# Side-chain requirements of a nanobody against a Paramecium IF5A domain protein

The target is a Paramecium protein containing the C-terminal domain of translation elongation factor IF5A. The site lies on a group of strands with adjoining loops and a helix end, where exposed hydrophobic side chains are bordered by acidic ones.

Target sequence: MLYNLIPGKQSYLEKVQNVKQGDYLLFKDEPYKILKGQVKMSSHGICAYFKVEHAFSKQILEDKFHSNGYLEIPVIQFEEYNLVGINDDDFLSLLKSNGTIREDLKMPIYKELSNKIKMWFEDGKVIIVQIMKYLDKEEVFDARCDE

Starting binder, a nanobody of 126 residues: DVQLVESGGGLVQAGGSLRLSCAASGFTLDRYFMYWGRQAPGKGREWVSGIFPPKGSAAYASSVKGRFTISRDNAKNTLYLQMNNLKPEDTALYYCVKIPLRRGRRPANFDGLLYWGQGTQVTVSS

The two are predicted to dock like this:
Amino acid sequence: MLYNLIPGKQSYLEKVQNVKQGDYLLFKDEPYKILKGQVKMSSHGICAYFKVEHAFSKQILEDKFHSNGYLEIPVIQFEEYNLVGINDDDFLSLLKSNGTIREDLKMPIYKELSNKIKMWFEDGKVIIVQIMKYLDKEEVFDARCDE
Amino acid sequence: DVQLVESGGGLVQAGGSLRLSCAASGFTLDRYFMYWGRQAPGKGREWVSGIFPPKGSAAYASSVKGRFTISRDNAKNTLYLQMNNLKPEDTALYYCVKIPLRRGRRPANFDGLLYWGQGTQVTVSS
């Protein structure tokens, strides 16, 4: 049974046959990247099964995820900021285009990424942090250094 | 006491060059992220170039990359901005900014903790 989305929620319903590897779905209001999927049509409905990866923790899950052949898909936006500080409580100081600093976002929970950021920061590298925006939330998604 | 004093602004024709200076006192400049910002008349503020401690790696906004060069002289505790191929849209009040690092609980409003100078005017005529 399809349910109506809450007005103003930044997500939509999509048929399971229309998603592809690399797309994101919402599960318990968290974004998961689709790694693999199988969709079979039958006379009594759609059987679909997906292997997914949590966008931030990289936890792997396998499940149907859909309700009556529909998946909830997040509207995702990315933003980039220069990293100008790492505070003692693991909050990041991120430079906005207007020259102000936001400090409301933490280091990523994925250790491999957080360790790279710390190493680059200690080396004095120019670090660009990529933020994923979804469901009116923002989290550190990725980072790179310029040199 | 932390002080930042900008100088080197002036009137220049399009295509010309200027070098801005920011003399810092009350702290060791190479220990902090420092940046140049600007504000054009009737427009919002924007950052244009920053320099990272301790090695001095530089970052640039896309609008100035290739034309502006940030540098510092640690012996003089002075930050510089070399501006080449100036355009009328570069006309602005230019100021340098020190970003303080925070420890402990994060404040609800960070903007009141930035240190900046009074600025130096750059005017680019066409």
């Amino acid at each position: 049974m399809l349910y109506n989305l809450i007005p103003g929620k930044q997500s939509y319903l999509e048929k399971v046959q229309n998603v592809k590897q690399g797309d994101y779905l919402l599960f318990k209001d968290e974004p998961y990247k689709i790694l693999k999927g199988q969709v079979k049509m039958s006379s009594h409905g759609i059987c679909a099964y997906f292997k997914v990866e949590h966008a931030f923790s990289k936890q792997i899950l396998e499940d149907k995820f859909h309700s009556n052949g529909y998946l909830e898909i997040p509207v995702i936006q990315f933003e980039e900021y220069n990293l100008v500080g790492i505070n003692d409580d693991d909050f990041l100081s991120l430079l906005k285009s207007n020259g102000t600093i936001r400090e409301d976002l933490k280091m990523p929970i994925y250790k491999e990424l957080s360790n790279k950021i710390k190493m680059w920061f200690e080396d004095g590298k120019v670090i660009i942090v990529q933020i994923m925006k979804y469901l009116d939330k923002e989290e550190v998604f990725d980072a790179r250094c310029d040199e | 006491d932390v002080q930042l004093v900008e100088s080197g602004g002036g009137l220049v024709q399009a295509g010309g060059s200027l070098r801005l200076s920011c003399a810092a006192s009350g702290f060791t400049l190479d220990r902090y992220f420092m940046y140049w910002g600007r504000q054009a008349p009737g427009k919002g503020r924007e950052w244009v170039s920053g320099i990272f401690p301790p090695k001095g790696s530089a970052a640039y906004a896309s609008s100035v990359k290739g034309r502006f060069t940030i540098s510092r002289d640690n012996a003089k505790n002075t930050l510089y901005l070399q501006m080449n191929n100036l355009k009328p849209e570069d006309t602005a009040l230019y100021y340098c900014v020190k970003i303080p690092l925070r420890r402990g609980r994060r404040p609800a409003n960070f903007d009141g903790l930035l240190y900046w100078g009074q600025g130096t005017q750059v005017t680019v005529s066409s």

All structures and binding effects described here are inferred by computation, and none is measured. Residues are numbered sequentially along each chain, without an antibody numbering scheme. Each round makes several replacements in the working design, the best binder found up to that point, and is judged against it.

## Round 1: F52K and R102H

In the binder, Phe52 of CDR2 rests on target Val84 and Val126, while Arg102 of CDR3 grazes target Asn87 and Glu103. Should F52K and R102H be made, recognition of the target is predicted to deteriorate sharply. No reliable pose emerges, and the starting design is retained. Placing a charge against two valines is a plausible cause, although R102H may contribute.

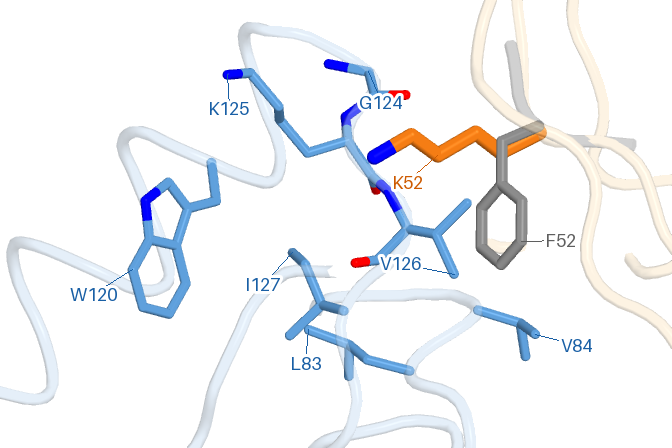
F52K near target Val84 and Val126, with the old side chain in gray, the new one in orange and target residues in blue. In every panel, a dashed line is a polar contact in that particular model; the text goes by what most predictions agree on, which may be fewer bonds.

## Round 2: A58D and G104H

Binder Ala58 lightly touches target Val126, and binder Gly104 just reaches target Asp88 and Asp89. With A58D and G104H, modelled binding suffers severely, and both are discarded. The variant cannot be placed with confidence, and the faint original contacts do not explain so large a loss.

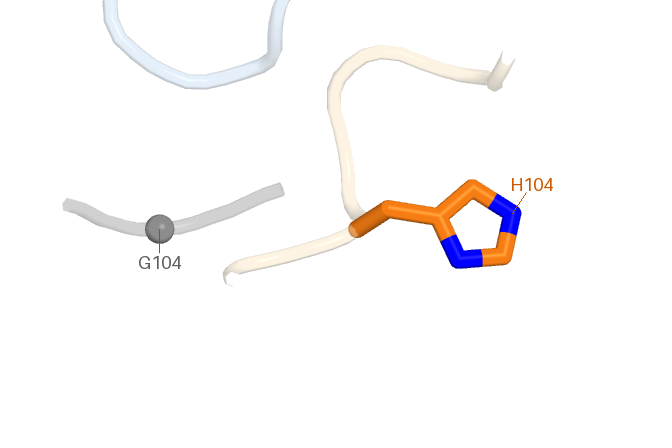
G104H, with no target residue near enough to be drawn.

## Round 3: F33R, Y35F and K55S

Binder Phe33 covers target Val84 and Leu95. Binder Tyr35 lies against target Leu95 and Gly99, hydrogen bonding to the glycine backbone, and binder Lys55 contacts target Asp123 and bonds to its backbone. According to the model, F33R, Y35F and K55S likely diminish binding greatly. The pose becomes uncertain and the set is dropped. A charge on the hydrophobic patch and the missing tyrosine hydroxyl are both possible causes.

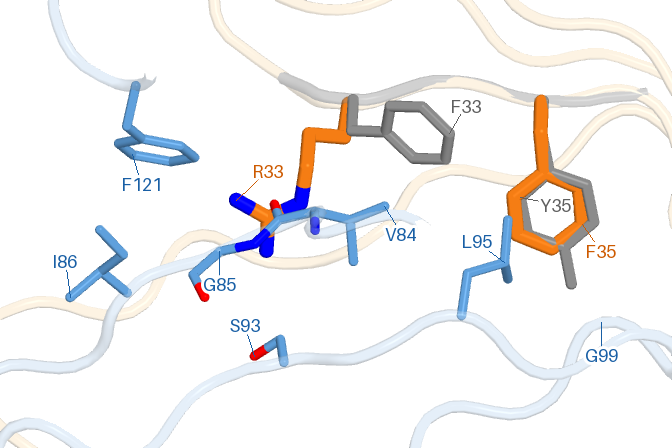
F33R and Y35F beside target Val84, Leu95 and Gly99.

## Round 4: F33I and R103A

Binder Phe33 sits on target Val84 and Leu95, and binder Arg103 forms a salt bridge with target Asp88. Should F33I and R103A be introduced, recognition is expected to fall steeply. No dependable pose results, so neither is kept. Isoleucine may cover the patch less well than a ring, but alanine also removes a charge pair.

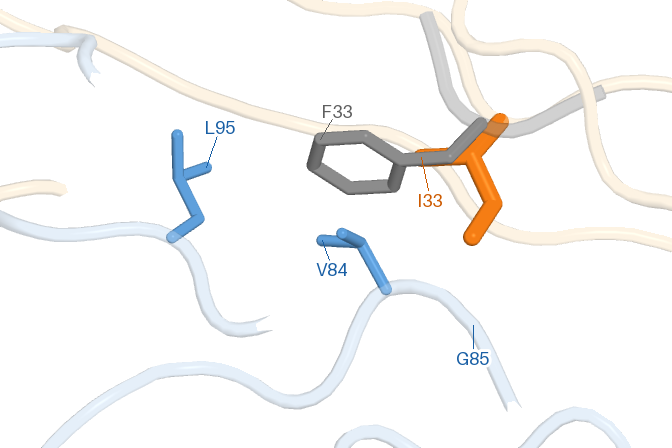
F33I with target Val84, Gly85 and Leu95.

## Round 5: F52Y and K55R

Binder Phe52 contacts target Val84 and Val126, while binder Lys55 lies against target Asp123 and bonds to its backbone. In the case of F52Y and K55R, predicted binding improves, and the variant becomes the working design.

Tyr52 stays on target Val126 and exchanges the Val84 contact for a hydrogen bond to the backbone of target Leu83. Arg55 preserves the Asp123 bond. The added hydroxyl may explain the gain by anchoring the ring, though its effect is not isolated.

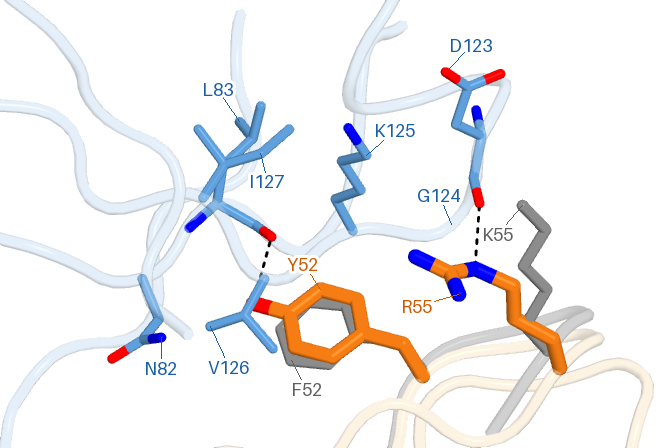
F52Y and K55R among target Leu83, Asp123 and Val126.

## Round 6: S57T, R103K and G112A

Binder Ser57 bonds to the backbone of target Gly124. Binder Arg103 now only brushes target Asn87 and Asp88, and binder Gly112 has no stable contact. The model suggests that S57T, R103K and G112A likely diminish binding, so the working design stands. Thr57 keeps the bond, Lys103 finds no steady partner, and Ala112 grazes target Ile101. These small differences leave the loss unexplained.

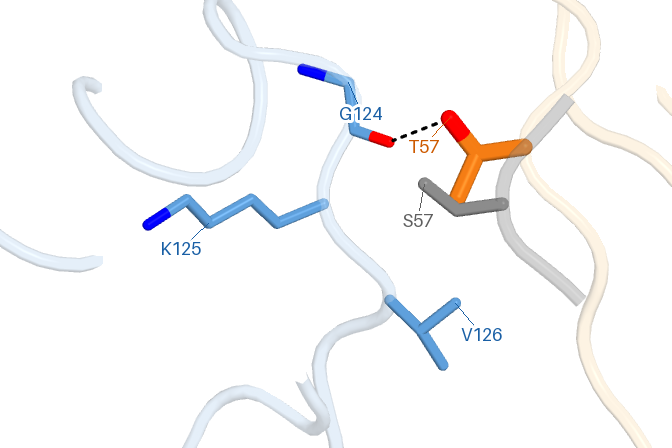
S57T beside target Gly124, Lys125 and Val126.

## Round 7: R55Q, S57D and A59L

In CDR2, Arg55 and Ser57 bond to the backbones of target Asp123 and Gly124 respectively, and Ala59 rests on target Val126. Should R55Q, S57D and A59L be made, recognition is predicted to worsen greatly, and they are set aside.

The pose shifts and Gln55 disengages. Asp57 meets target Gly124 and Lys125, while Leu59 meets target Asn82 and Val126. Framework Trp47 loses its contact with Asn82, suggesting that the larger leucine may displace the binder.

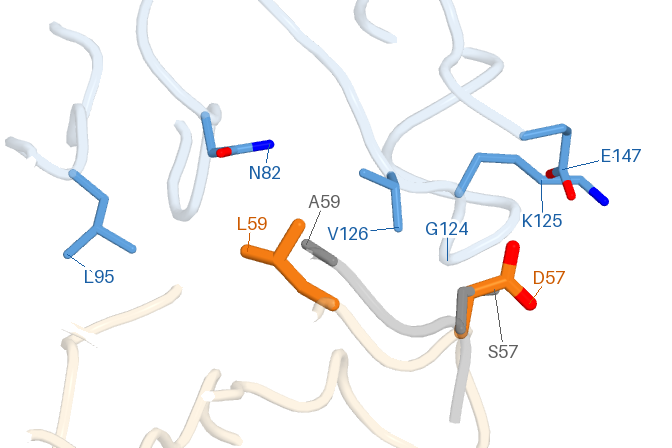
S57D and A59L near target Asn82, Gly124, Lys125 and Val126.

## Round 8: I99Y, R103K and F110P

In CDR3, Ile99 contacts target Ile101, Arg103 skims target Asn87 and Asp88, and Phe110 lies on target Ile101 and Glu103. As for I99Y, R103K and F110P, computed binding improves, and all three are carried forward.

Tyr99 spans target Val84 and Ile101, Lys103 reaches target Phe121 and forms a salt bridge with target Glu122, and Pro110 keeps its predecessor's partners. Binder Leu101 also settles on target Val84 and Phe121, and binder Arg102 gains a backbone bond to Val84. Fuller coverage of the hydrophobic surface by the whole loop probably accounts for the gain.

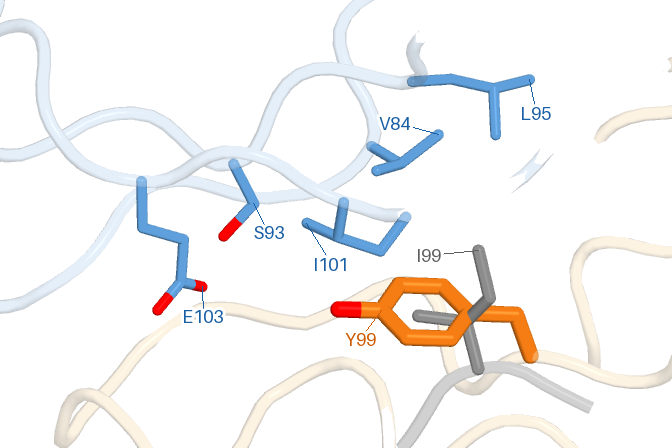
I99Y among target Val84, Ser93, Leu95, Ile101 and Glu103.

## Round 9: R55P, S57E and D111K

Binder Arg55 holds target Asp123 by a salt bridge and a backbone bond, while binder Ser57 grazes target Gly124 and Val126. Binder Asp111 contacts target Thr100 and bonds to the backbone of target Ile101. From what the model says, R55P, S57E and D111K likely weaken binding severely. No credible pose remains, and none is adopted. Proline cannot reproduce arginine's bonds, and lysine probably cannot replace aspartate as a hydrogen bond partner.

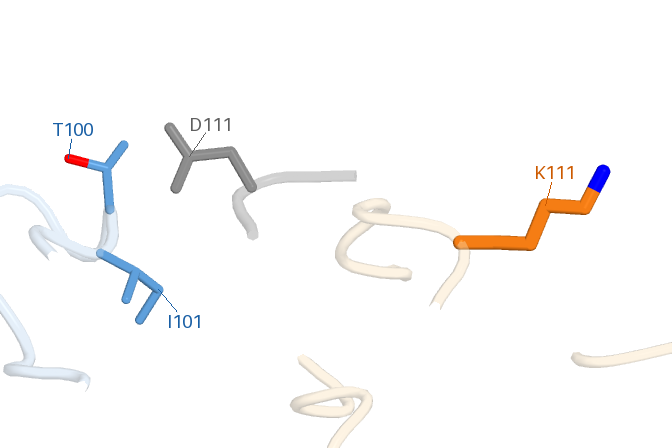
D111K beside target Thr100 and Ile101.

## Round 10: A59H, P107K and D111V

Binder Ala59 lightly meets target Asn82 and Val126, binder Pro107 rests on target Glu103, and binder Asp111 engages target Thr100 and Ile101. Should A59H, P107K and D111V be made, recognition is expected to deteriorate drastically. The variant has no trustworthy pose and is dropped. Crowding by histidine, a loop loosened without proline, or valine's lack of a polar group could each be responsible.

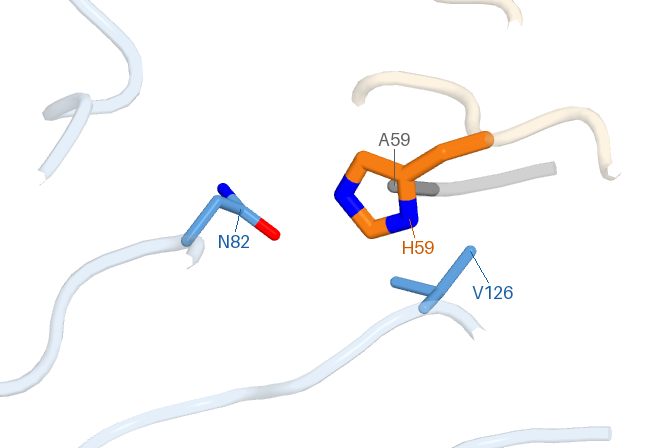
A59H next to target Asn82 and Val126.

## Round 11: G104R, R106M and G112A

Binder Gly104 makes backbone bonds with target Ile86 and Asp88. Binder Arg106 lies across target Asn87, Asp89, Phe91 and Glu103, pairing with the charge of Asp89, while binder Gly112 has no steady partner. With G104R, R106M and G112A, predicted binding improves, giving a new working design.

Arg104 only brushes the target, Met106 keeps just a backbone bond to target Glu103, and Ala112 remains unengaged. Binder Arg105, however, now lies against target Asn87 and Asp89, and binder Ser57 bonds to target Glu147, while binder Lys103 leaves target Glu122. The benefit may therefore come indirectly, from a rearranged CDR3.

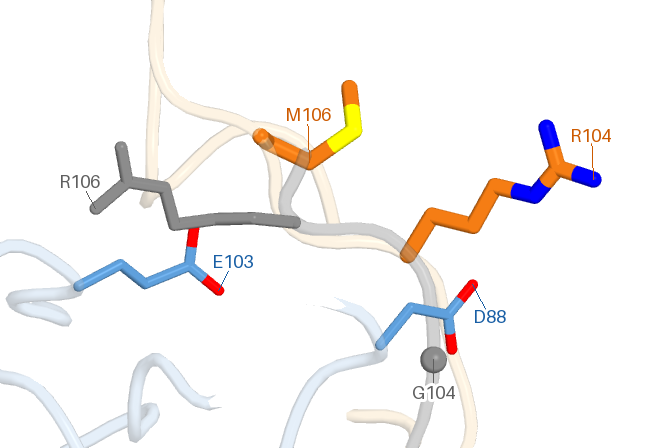
R106M and G104R with target Asp88 and Glu103.

## Round 12: P54G, S57T and P100E

Binder Pro54 has no lasting contact, binder Ser57 bonds to target Gly124 and Glu147, and binder Pro100 grazes target Val84. By the model's account, P54G, S57T and P100E likely leave binding about the same, and the working design is unchanged.

Gly54 and Glu100 make no steady contact, and Thr57 keeps only the Gly124 bond. Binder Tyr99 gains bonds to target Ser93 and Glu103, perhaps offsetting hydrophobic contacts lost by binder Tyr52 and Leu101.

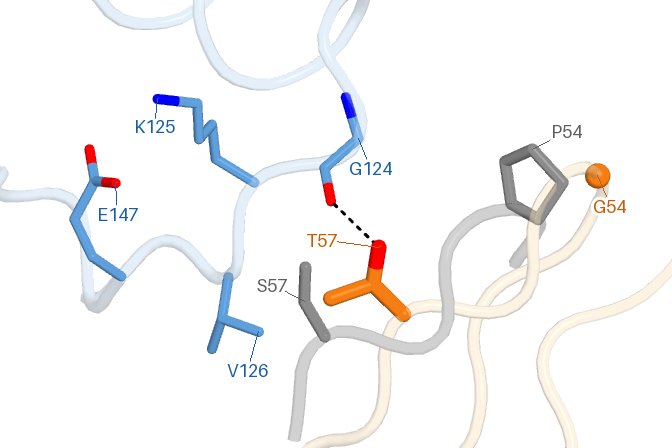
S57T and P54G with target Gly124, Val126 and Glu147.

## Round 13: R31D, S57T and D111E

Binder Arg31 has no stable partner, binder Ser57 bonds to target Gly124 and Glu147, and binder Asp111 engages target Thr100 and Ile101. Should R31D, S57T and D111E be made, predicted recognition declines sharply, so they are rejected.

Asp31 stays unengaged, and Thr57 contacts target Gly124 and Val126. Glu111 loses the Ile101 backbone bond, and binder Leu101 and Pro110 lose hydrophobic contacts. Since S57T is tolerated in round 12, the longer acid at 111 or the charge reversal at 31 seems more likely responsible.

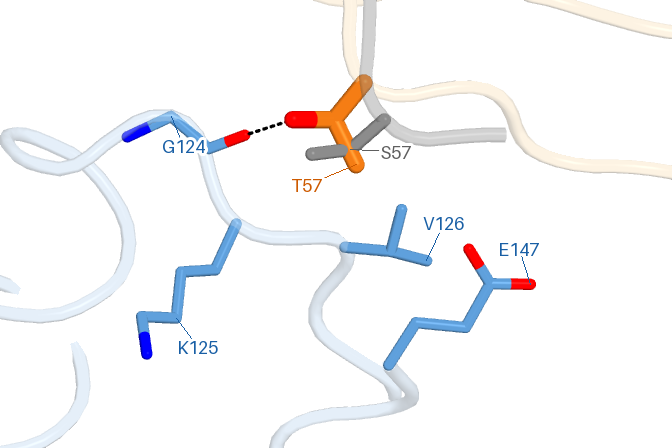
S57T near target Gly124, Lys125, Val126 and Glu147.

## Round 14: D30N, M106R and D111E

Binder Asp30 lacks a steady contact, binder Met106 bonds through its backbone to target Glu103, and binder Asp111 holds target Thr100 and Ile101. On the matter of D30N, M106R and D111E, computed binding suffers, and none is retained.

Asn30 remains free. Arg106 recovers target Asn87, Asp89 and Phe91, but binder Arg105 loses the first two, suggesting that the arginines compete for one site. Glu111 touches Thr100 yet again lacks the backbone bond.

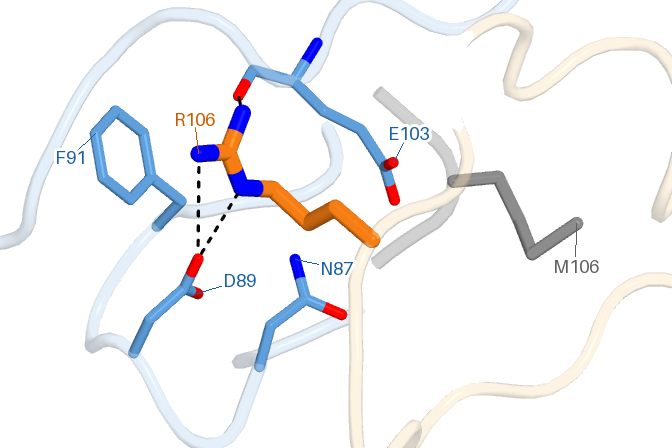
M106R among target Asn87, Asp89, Phe91 and Glu103.

## Round 15: Y99A and D111E

Binder Tyr99 bridges target Val84 and Ile101, and binder Asp111 contacts target Thr100 and the Ile101 backbone. The model indicates that Y99A and D111E likely reduce binding greatly, and both are discarded. Ala99 scarcely reaches Ile101, Glu111 disengages, and binder Leu101 leaves target Val84 and Phe121. Losing ring and bond together probably deprives CDR3 of support on both sides.

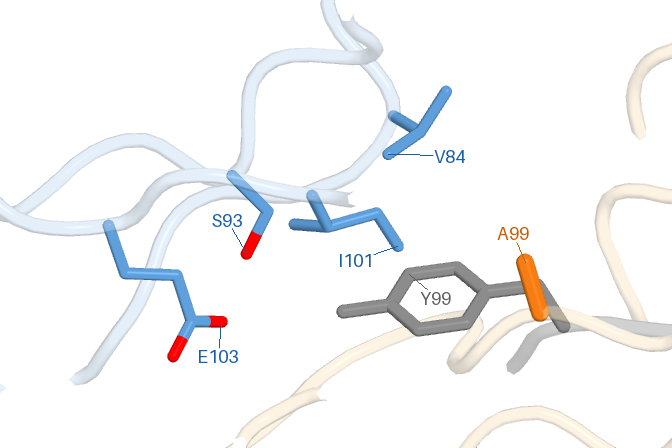
Y99A with target Val84, Ser93, Ile101 and Glu103.

## Round 16: Y52V and K103D

Binder Tyr52 bonds to the backbone of target Leu83 and rests on target Val126. Binder Lys103 now bonds to target Asn87 and Ser93 and forms a salt bridge with target Glu103. Should Y52V and K103D be made, recognition is expected to deteriorate severely. No reliable pose is found, and the working design stands. Valine lacks the ring and hydroxyl, while aspartate would probably repel the target glutamate.

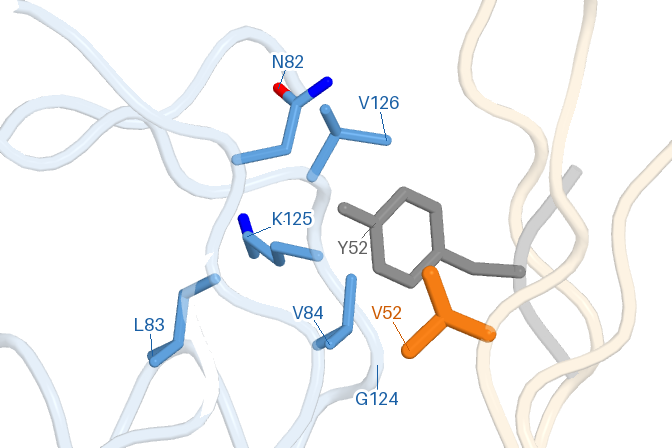
Y52V near target Leu83, Val84 and Val126.

## Round 17: F33L, Y35F and A59T

Binder Phe33 covers target Val84 and Leu95, binder Tyr35 contacts target Leu95 and bonds to the Gly99 backbone, and binder Ala59 meets target Val126. With F33L, Y35F and A59T, modelled binding suffers greatly. The pose is unresolved and the set is dropped. That such modest changes cost so much suggests a close fit, though their shares cannot be separated.

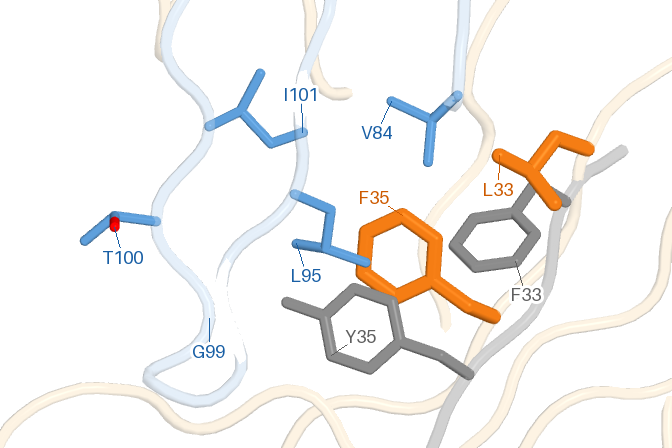
Y35F and F33L beside target Val84, Leu95 and Gly99.

## The resulting design and what the target favors

The best design overall comes from round 11 and carries F52Y, K55R, I99Y, R103K, G104R, R106M, F110P and G112A. It is predicted to bind far better than the start, with a confidently modelled interface.

Final sequence: DVQLVESGGGLVQAGGSLRLSCAASGFTLDRYFMYWGRQAPGKGREWVSGIYPPRGSAAYASSVKGRFTISRDNAKNTLYLQMNNLKPEDTALYYCVKYPLRKRRMPANPDALLYWGQGTQVTVSS

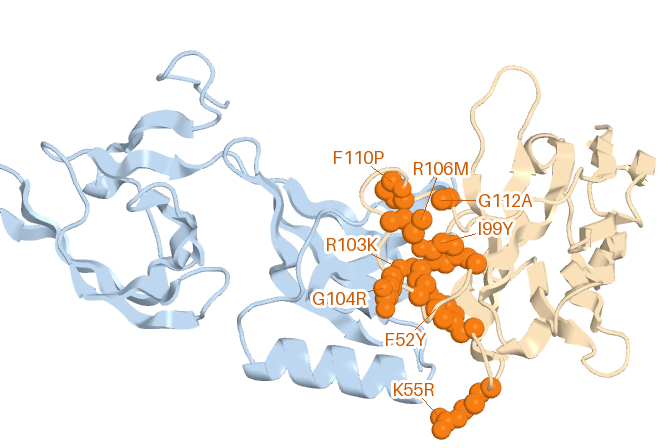
The whole final complex, with the target in pale blue, the binder in pale orange and side chains that differ from the start as orange spheres.

The predictions favor aromatic cover for the target's hydrophobic Val84, Leu95, Ile101 and Val126. Binder Phe33, Tyr35, Trp47, Tyr52 and Tyr99 provide it, assisted by binder Leu101 and Pro110. They also favor side chains that hydrogen bond to the target backbone: binder Tyr35 to Gly99, Tyr52 to Leu83, Arg55 to Asp123, Ser57 to Gly124 and Asp111 to Ile101.

Around this core, the modelled interface answers the target's acids with positive charge. Binder Arg55, Lys65, Arg102, Lys103 and Arg105 pair respectively with target Asp123, Asp146, Glu122, Glu103 and Asp89.

Because replacements always come in groups, rules for single positions remain inferences. Within that limit, the predictions favor keeping a small alanine at binder position 59 and aspartate at 111, where even glutamate loses the backbone bond. They disfavor removing the binder's rings at 33, 52 or 99, its hydroxyl at 35, or its positive charges at 55 and 103.